The target is acylphosphatase from Azovibrio restrictus.

Target sequence: MKSETMHLLISGLVQGVGYRASLQREATARHIEGWVRNLASGQVEALVCGTPFAIDSLLDWARQGPPGARVDEIGCEPSSASVPPGYGFQVHPSP

Starting nanobody (VHH), numbered sequentially along the chain: DVQLQASGGGSVQAGGSLRLSCVASQNVSSFYFIGWYRQVPGSQRERVALILNDDIDYAGSVEGRFTISRDNAKNSIYLQMNNLKPEDSAVYYCRAFHRREYWGQGTQVTVSS

Folding the sequences together gives this model.
């Protein structure tokens, strides 16, 4: 099964609305591994590893987010970071 | 702003071939995510073929029959569709992602039994 690792930078009203927990649920349902965290900038940052179809599906959800979110932009770039097999999808502490 | 123009649709008998093209208004080499989708009236749009970075994924129903590719020199994305079946009849859309998503106009593919 082919997988890509992508770095996401999500901008908008995306903190304090349950975005990270919701992204964890949606990523887990799609068998996407990686992590998500809040940044001091107000953005949400994520590393997602999965198939092209799974990542596309996650991005469709991520552009909407949970109720109360307003997603203005999602930056999406390839990442050389690795996600160990079996890591699951974790919420990480803010840096 | 990115403009995408899809073309190459038409009517063909089952077993035939078509090649869809999608021309971008700017350099497609900057897109990490490009793909083809299709929609039958009354149904949700489905993923047909995607390129994400260097990886390609196909819907199971088209694997082995369809080939997605891109030509950076021509700012174009292609879908070669071989051994077409009536079930492949749909409006086909191209899509690209660079910071935000961009969709092309649809092009109709009709496959007669």
């Amino acid at each position: 099964m082919k997988s890509e690792t992508m770095h996401l930078l999500i901008s908008g009203l995306v903190q304090g609305v349950g975005y990270r927990a919701s992204l964890q649920r949606e990523a887990t349902a799609r068998h996407i591994e990686g992590w998500v965290r809040n940044l001091a900038s107000g953005q949400v940052e994520a590393l997602v590893c999965g198939t092209p179809f799974a990542i596309d599906s996650l991005l469709d959800w991520a552009r909407q987010g949970p109720p109360g979110a307003r997603v203005d932009e999602i930056g999406c770039e390839p990442s050389s970071a690795s996600v160990p097999p079996g890591y699951g999808f974790q919420v990480h502490p803010s840096p | 702003d990115v403009q995408l123009q899809a073309s190459g649709g038409g009517s063909v008998q089952a077993g035939g071939s078509l090649r869809l093209s999608c021309v971008a208004s700017q350099n497609v080499s900057s897109f990490y995510f490009i793909g083809w989708y299709r929609q039958v009236p009354g149904s949700q749009r489905e993923r047909v073929a995607l390129i994400l970075n260097d990886d390609i994924d196909y819907a199971g129903s088209v694997e082995g029959r369809f080939t997605i590719s891109r030509d950076n020199a021509k700012n174009s994305i292609y879908l070669q569709m071989n051994n077409l079946k009536p079930e492949d009849s749909a409006v086909y859309y191209c899509r690209a992602f660079h910071r935000r998503e961009y969709w092309g106009q649809g092009t109709q593919v009709t496959v007669s039994s």

All structures and binding outcomes here are computed predictions, not measurements.

The first candidate carries R95Y in the binder's CDR3. Against the target, this variant is predicted to perform far worse than the running best, for now the starting design. Arg95 forms salt bridges with Asp56 and Asp60 on a target helix, despite lying near the target's positive Arg63. Tyrosine has no charge to offer those acids, a likely reason the variant cannot be placed reliably on the target.

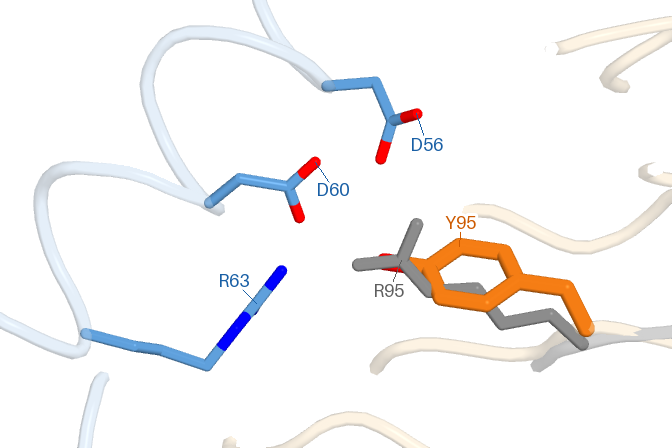
R95Y laid onto the earlier pose near target Asp56, Asp60 and Arg63, with the old side chain gray, the new one orange and target residues blue. Only one of the repeated predictions is pictured each time, with dashes for its possible hydrogen bonds; the description keeps to bonds found in a majority of the models.

Looking at R95W, the predicted binding verdict is strongly unfavorable. Again no dependable complex emerges. Tryptophan is large and can donate a hydrogen bond, but neither property appears to replace the charge pairing with the target's aspartates. Arg95 stays.

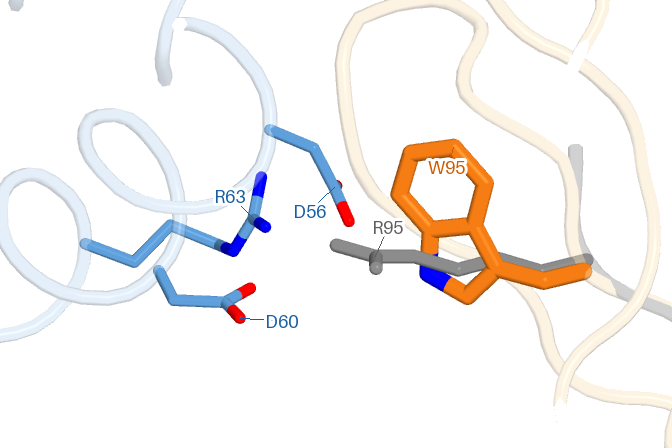
R95W laid onto the earlier pose, with target Asp56, Asp60 and Arg63.

With D55N/R99W installed, the nanobody is expected to prove a superior binder. In CDR2, Asp55 sits close to the like charge of target Glu4, whereas neutral Asn55 hydrogen-bonds to Glu4 and to the backbone of target Ser3. In CDR3, position 99 trades a salt bridge with target Glu73 for tryptophan packing against Glu73 and Gly75, while binder Phe97 loses contact with target Cys76. Relieved repulsion and a broad ring against a strand could each help, so neither swap gets sole credit. Both enter the running best.

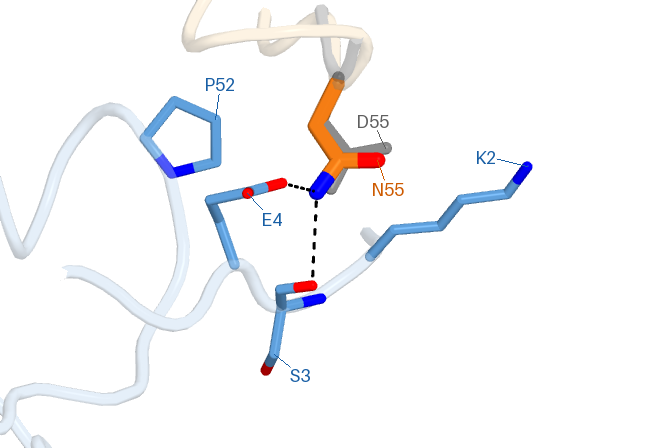
D55N with target Lys2, Ser3, Glu4 and Pro52.

Against the target, the L50F variant is predicted to perform far worse than the running best. Leu50, in CDR2, rests against Pro52, Phe53 and Asp56 at the start of the target helix. With phenylalanine the binding mode becomes uncertain, perhaps because a rigid ring cannot fit the space leucine fills.

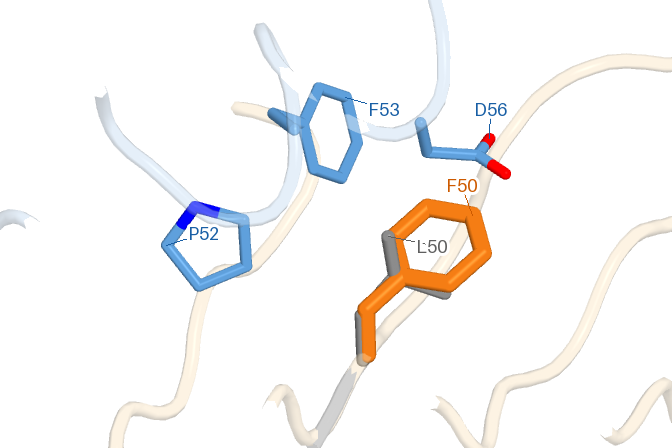
L50F with target Pro52, Phe53 and Asp56.

Looking at D57E in CDR2, the predicted verdict is favorable. Like aspartate, Glu57 lies against target Pro52 and Phe53 and hydrogen-bonds to the Phe53 backbone, but it also reaches target Thr51 for a new hydrogen bond. The extra methylene probably lets the carboxylate engage the start of the helix more fully. Nearby, binder Asn55 exchanges its hydrogen bond to target Glu4 for one to the Lys2 backbone and gains contact with Pro52. Glu57 is carried forward.

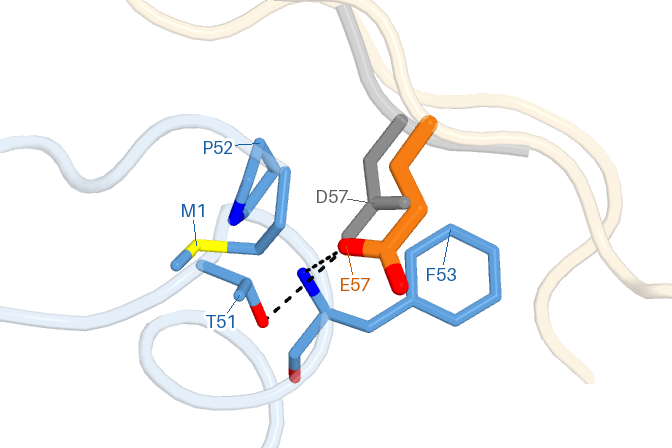
D57E with target Met1, Thr51, Pro52 and Phe53.

With E57L installed, the nanobody is expected to be a far inferior binder. The model no longer settles on a trustworthy complex. Leucine might seem a match for the target's Pro52 and Phe53, but its side chain cannot hydrogen-bond to Thr51 or the Phe53 backbone, which suggests that polar anchoring matters more here than hydrophobic contact.

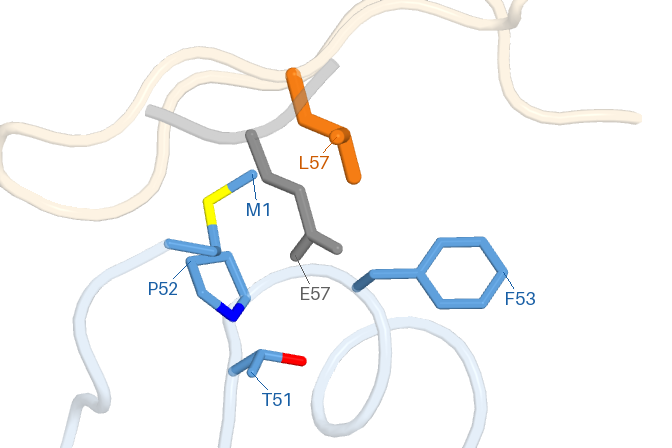
E57L with target Met1, Thr51, Pro52 and Phe53.

Against the target, the N53F/R95A variant is predicted to perform far worse than the running best. Its placement is unreliable. Phenylalanine removes the CDR2 side chain that hydrogen-bonds to target Glu4 and touches Pro78, and alanine removes the salt bridges to the helix. Since other replacements of Arg95 do comparable damage alone, this candidate says little about Phe53 in the binder.

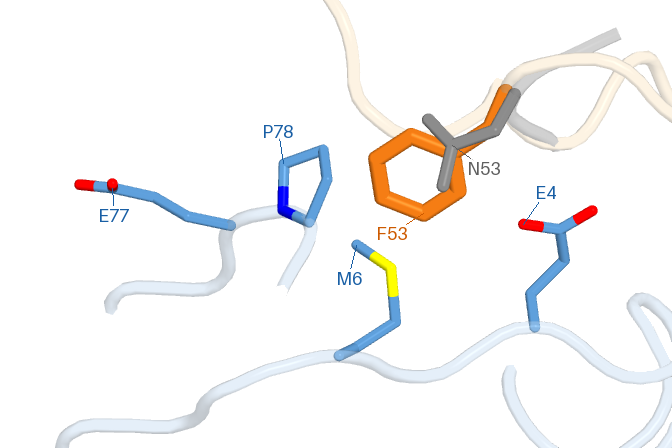
N53F laid onto the earlier pose, with target Glu4, Met6, Glu77 and Pro78.

Looking at N53H, the predicted verdict is neutral. Histidine keeps asparagine's hydrogen bond to target Glu4 and its contacts with Glu4 and Pro78, while neighboring Asn55 shifts its hydrogen bonds back to target Ser3 and Glu4. Either polar side chain seems able to serve the target's carboxylate. The running best keeps Asn53.

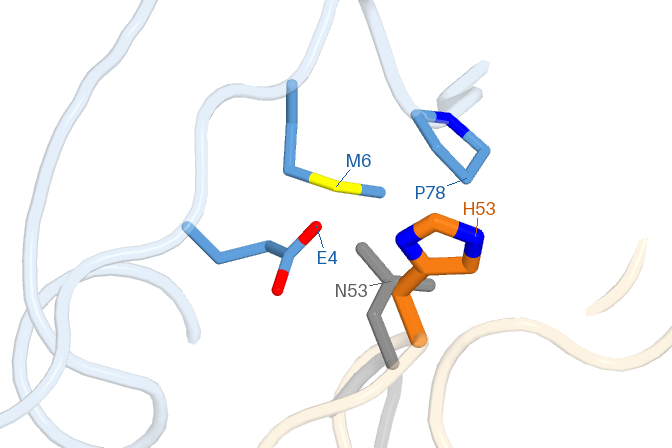
N53H with target Glu4, Met6 and Pro78.

With Y32K installed in CDR1, the nanobody is expected to be an equivalent binder. Tyr32 covers target Met6, Cys76, Glu77 and Pro78 and hydrogen-bonds to the Cys76 backbone. Lysine keeps the Pro78 contact and forms a salt bridge with Glu77, but gives up the rest. The new charge pair may roughly offset the lost coverage, and Tyr32 stays.

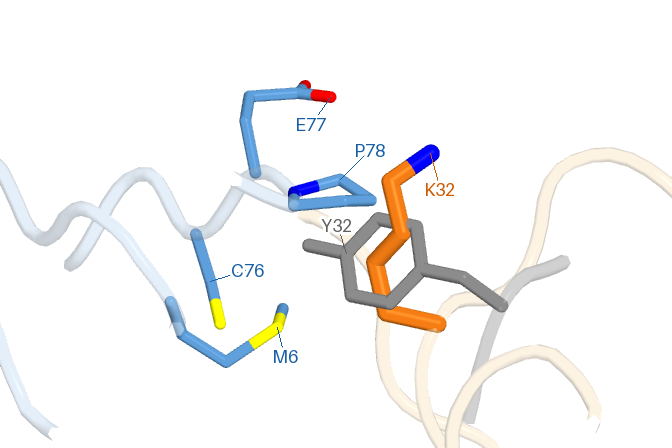
Y32K with target Met6, Cys76, Glu77 and Pro78.

Against the target, the A59G variant is predicted to perform on par with the running best. The methyl group of Ala59, in CDR2, meets the target's Phe53, which glycine only grazes. That small contact appears to contribute little, and the swap is not kept.

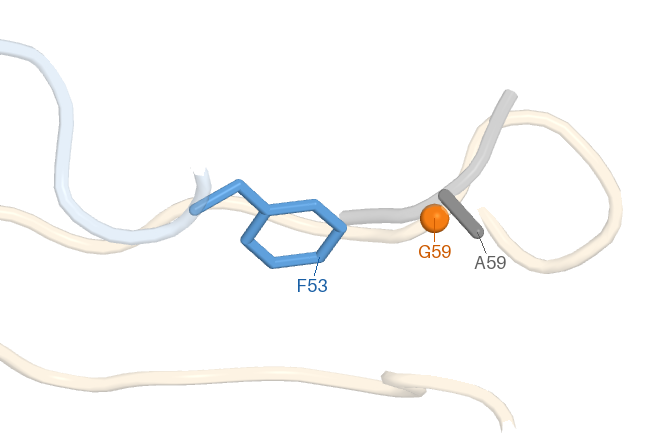
A59G with target Phe53.

Looking at E57D/W99R, which restores the starting residues at both positions, the predicted verdict is unfavorable. Asp57 keeps the hydrogen bond to the target's Phe53 backbone but falls short of Thr51. Trp99, which in the running best hydrogen-bonds to target Glu73 and lies against Gly75 and Glu77, gives way to an arginine that scarcely reaches Glu73 and Ile74. The loss agrees with the earlier gain from D57E alone, so the share belonging to position 99 remains unclear.

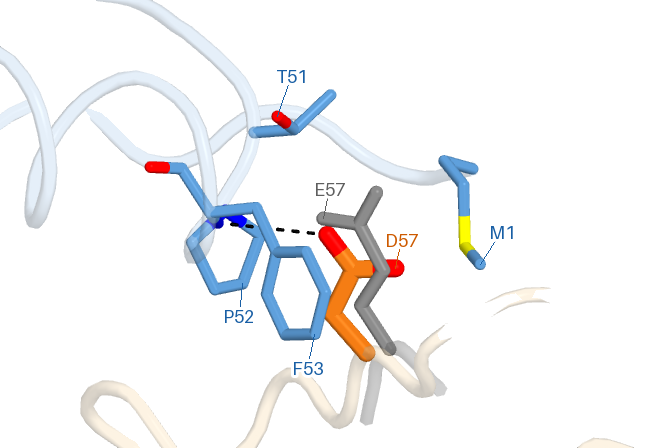
E57D with target Met1, Thr51, Pro52 and Phe53.

With L50R installed, the nanobody is expected to be a far inferior binder. No credible binding mode is found. Arginine could in principle pair with target Asp56, but it puts a long, charged side chain where leucine nestles against Pro52 and Phe53, and it probably fits that space poorly.

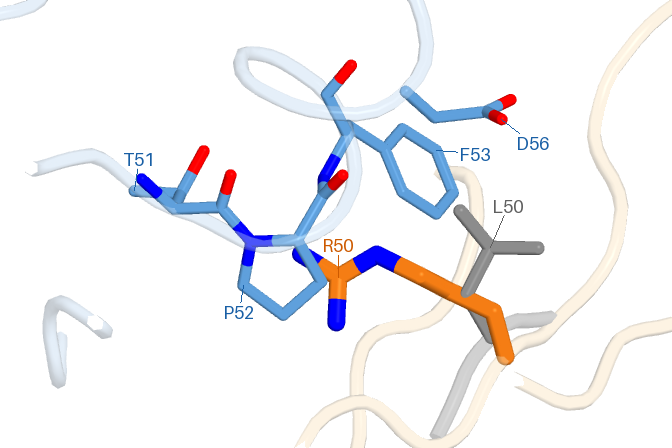
L50R laid onto the earlier pose, with target Thr51, Pro52, Phe53 and Asp56.

Against the target, the E57R variant is predicted to perform worse than the running best. Arg57 still lies against target Pro52 and Phe53 and extends to Met1, but the hydrogen bonds to Thr51 and the Phe53 backbone are gone. Elsewhere, binder Trp99 gains a backbone hydrogen bond with target Cys76, and binder Arg95 loses its bridge to Asp60. Together with the leucine result, this points to a need for a hydrogen-bond acceptor at 57, as is common at the amino end of a helix.

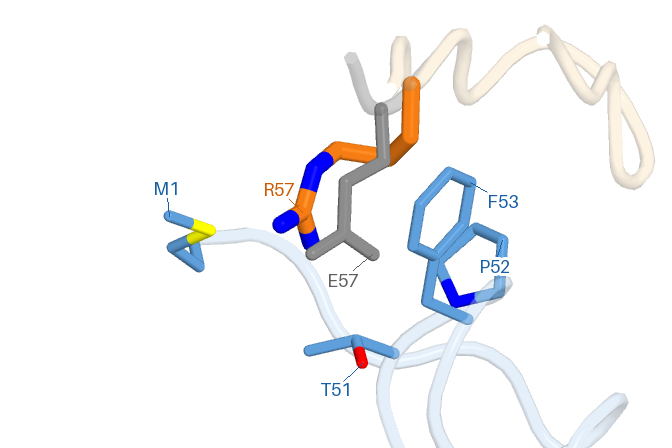
E57R with target Met1, Thr51, Pro52 and Phe53.

Looking at L52I in CDR2, the predicted verdict is neutral. Isoleucine touches the same target residues as leucine: Glu4, Met6, Pro52 and Ile55. This largely hydrophobic patch between strand and helix seems to accept either branching pattern. Binder Trp99 gains packing and a backbone hydrogen bond with target Cys76 while Arg95 loses Asp60, with no clear net effect. Leu52 remains.

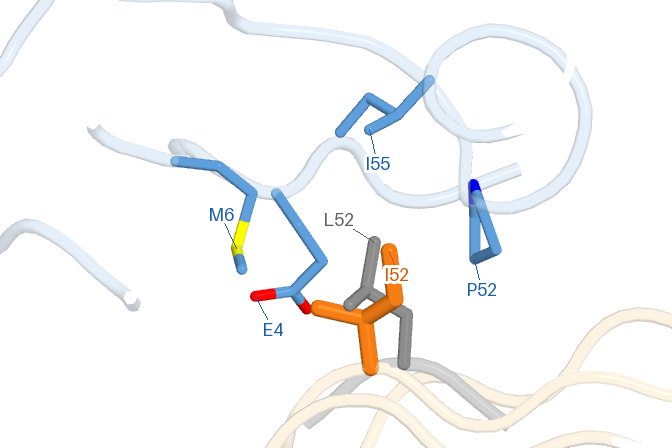
L52I with target Glu4, Met6, Pro52 and Ile55.

With Y32L installed, the nanobody is expected to be an equivalent binder. Leucine covers target Met6, Cys76, Glu77 and Pro78 as tyrosine does, without the hydrogen bond to the Cys76 backbone, and binder Trp99 picks up contact with target Ile74. Neither the ring nor that hydrogen bond appears essential. The running best is unchanged.

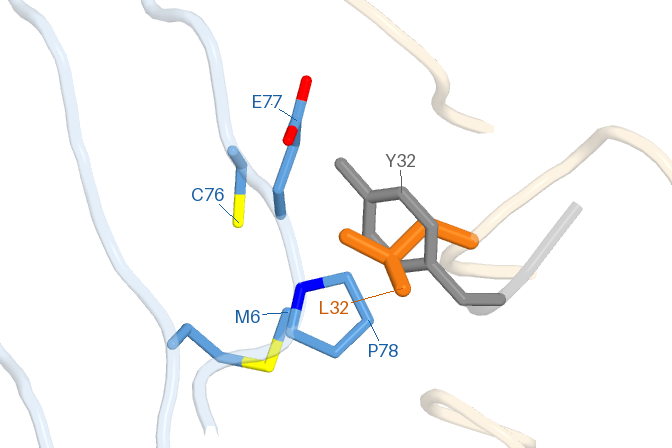
Y32L with target Met6, Cys76, Glu77 and Pro78.

Against the target, the L50M variant is predicted to perform far worse than the running best. Methionine touches the same target residues as leucine, Pro52, Phe53 and Asp56, so the contacts do not explain the drop. Alongside phenylalanine and arginine, it suggests that leucine's compact, branched shape matters and that hydrophobicity alone is not enough.

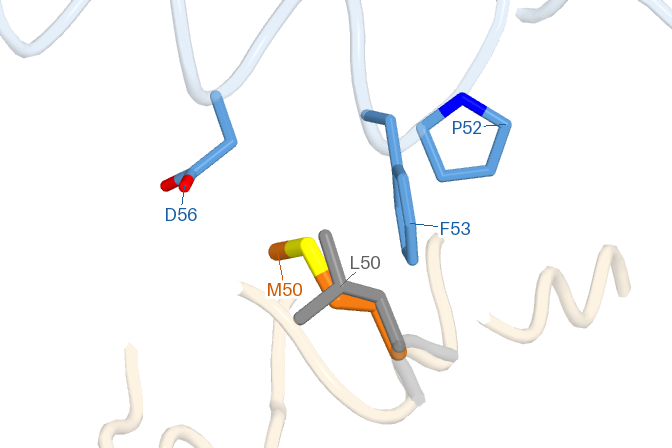
L50M with target Pro52, Phe53 and Asp56.

Looking at Y32F, the predicted verdict is favorable. Phenylalanine keeps the contacts with target Met6, Cys76, Glu77 and Pro78 and drops the hydrogen bond to Cys76. Binder Phe33 now reaches target Met6 and Pro52, and Trp99 forms a backbone hydrogen bond with Cys76, although Asn53 loses target Pro78 and Arg95 loses Asp60. Since leucine and lysine only match tyrosine, the gain may come from keeping the ring while shedding the hydroxyl, letting neighboring residues settle closer. Phe32 joins the running best.

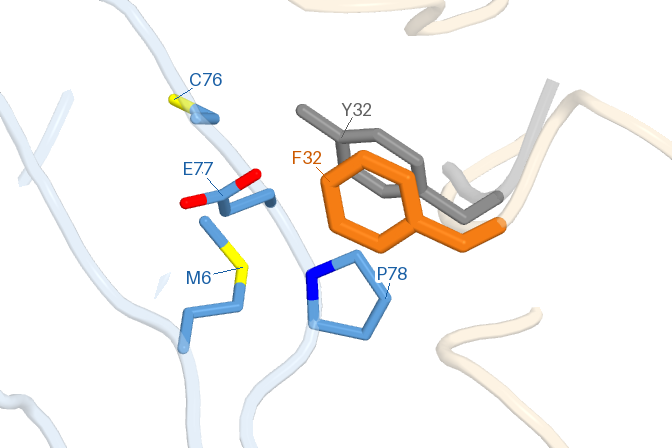
Y32F with target Met6, Cys76, Glu77 and Pro78.

With E101L installed in CDR3, the nanobody is expected to be a far inferior binder. Glu101 forms a salt bridge with target Arg63, which leucine can only lean against. The recent gains at binder Phe33 and Trp99 disappear, and the return of contacts such as Arg95's bridge to target Asp60 does not compensate. The acid may matter both as a partner for Arg63 and as a buffer between that charge and the binder's own Arg95. Glu101 stays.

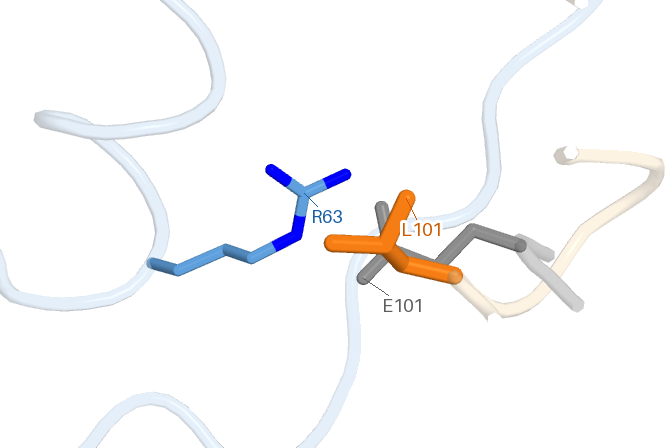
E101L with target Arg63.

The best design overall is Y32F/D55N/D57E/R99W. It is predicted to bind far better than the starting nanobody, and its interface is modelled with confidence.

Final sequence: DVQLQASGGGSVQAGGSLRLSCVASQNVSSFFFIGWYRQVPGSQRERVALILNDNIEYAGSVEGRFTISRDNAKNSIYLQMNNLKPEDSAVYYCRAFHWREYWGQGTQVTVSS

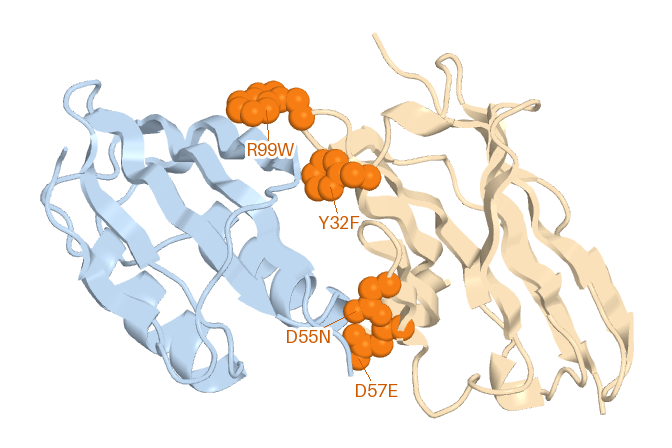
The final complex, with the target pale blue, the binder pale orange and the side chains that differ from the start as orange spheres.

The predictions favor a binder that matches the charges along the target's helix, with arginine at 95 facing Asp56 and glutamate at 101 facing Arg63. The bridge from Arg95 to Asp60 seems dispensable, as the final design lacks it. The binder's framework supports this region through Tyr37, which hydrogen-bonds to Asp56, and Arg47, which pairs with Asp56 and Asp60, though neither is varied here. At the start of the helix, the predictions favor leucine at 50 against target Pro52 and Phe53, and at 57 an acid long enough to reach both Thr51 and the Phe53 backbone.

On the target's strands, they favor phenylalanine at 32 over Met6 and Cys76 to Pro78, leucine or isoleucine at 52, and a hydrogen-bonding asparagine or histidine at 53 for Glu4. Neutral Asn55 near target Glu4 and Trp99 along Gly75 to Glu77 are favored as a pair, while position 59 accepts alanine or glycine. The swaps to avoid, by these predictions, are those that remove the charge at 95 or 101, put leucine or arginine at 57, or replace Leu50, even with another hydrophobic residue.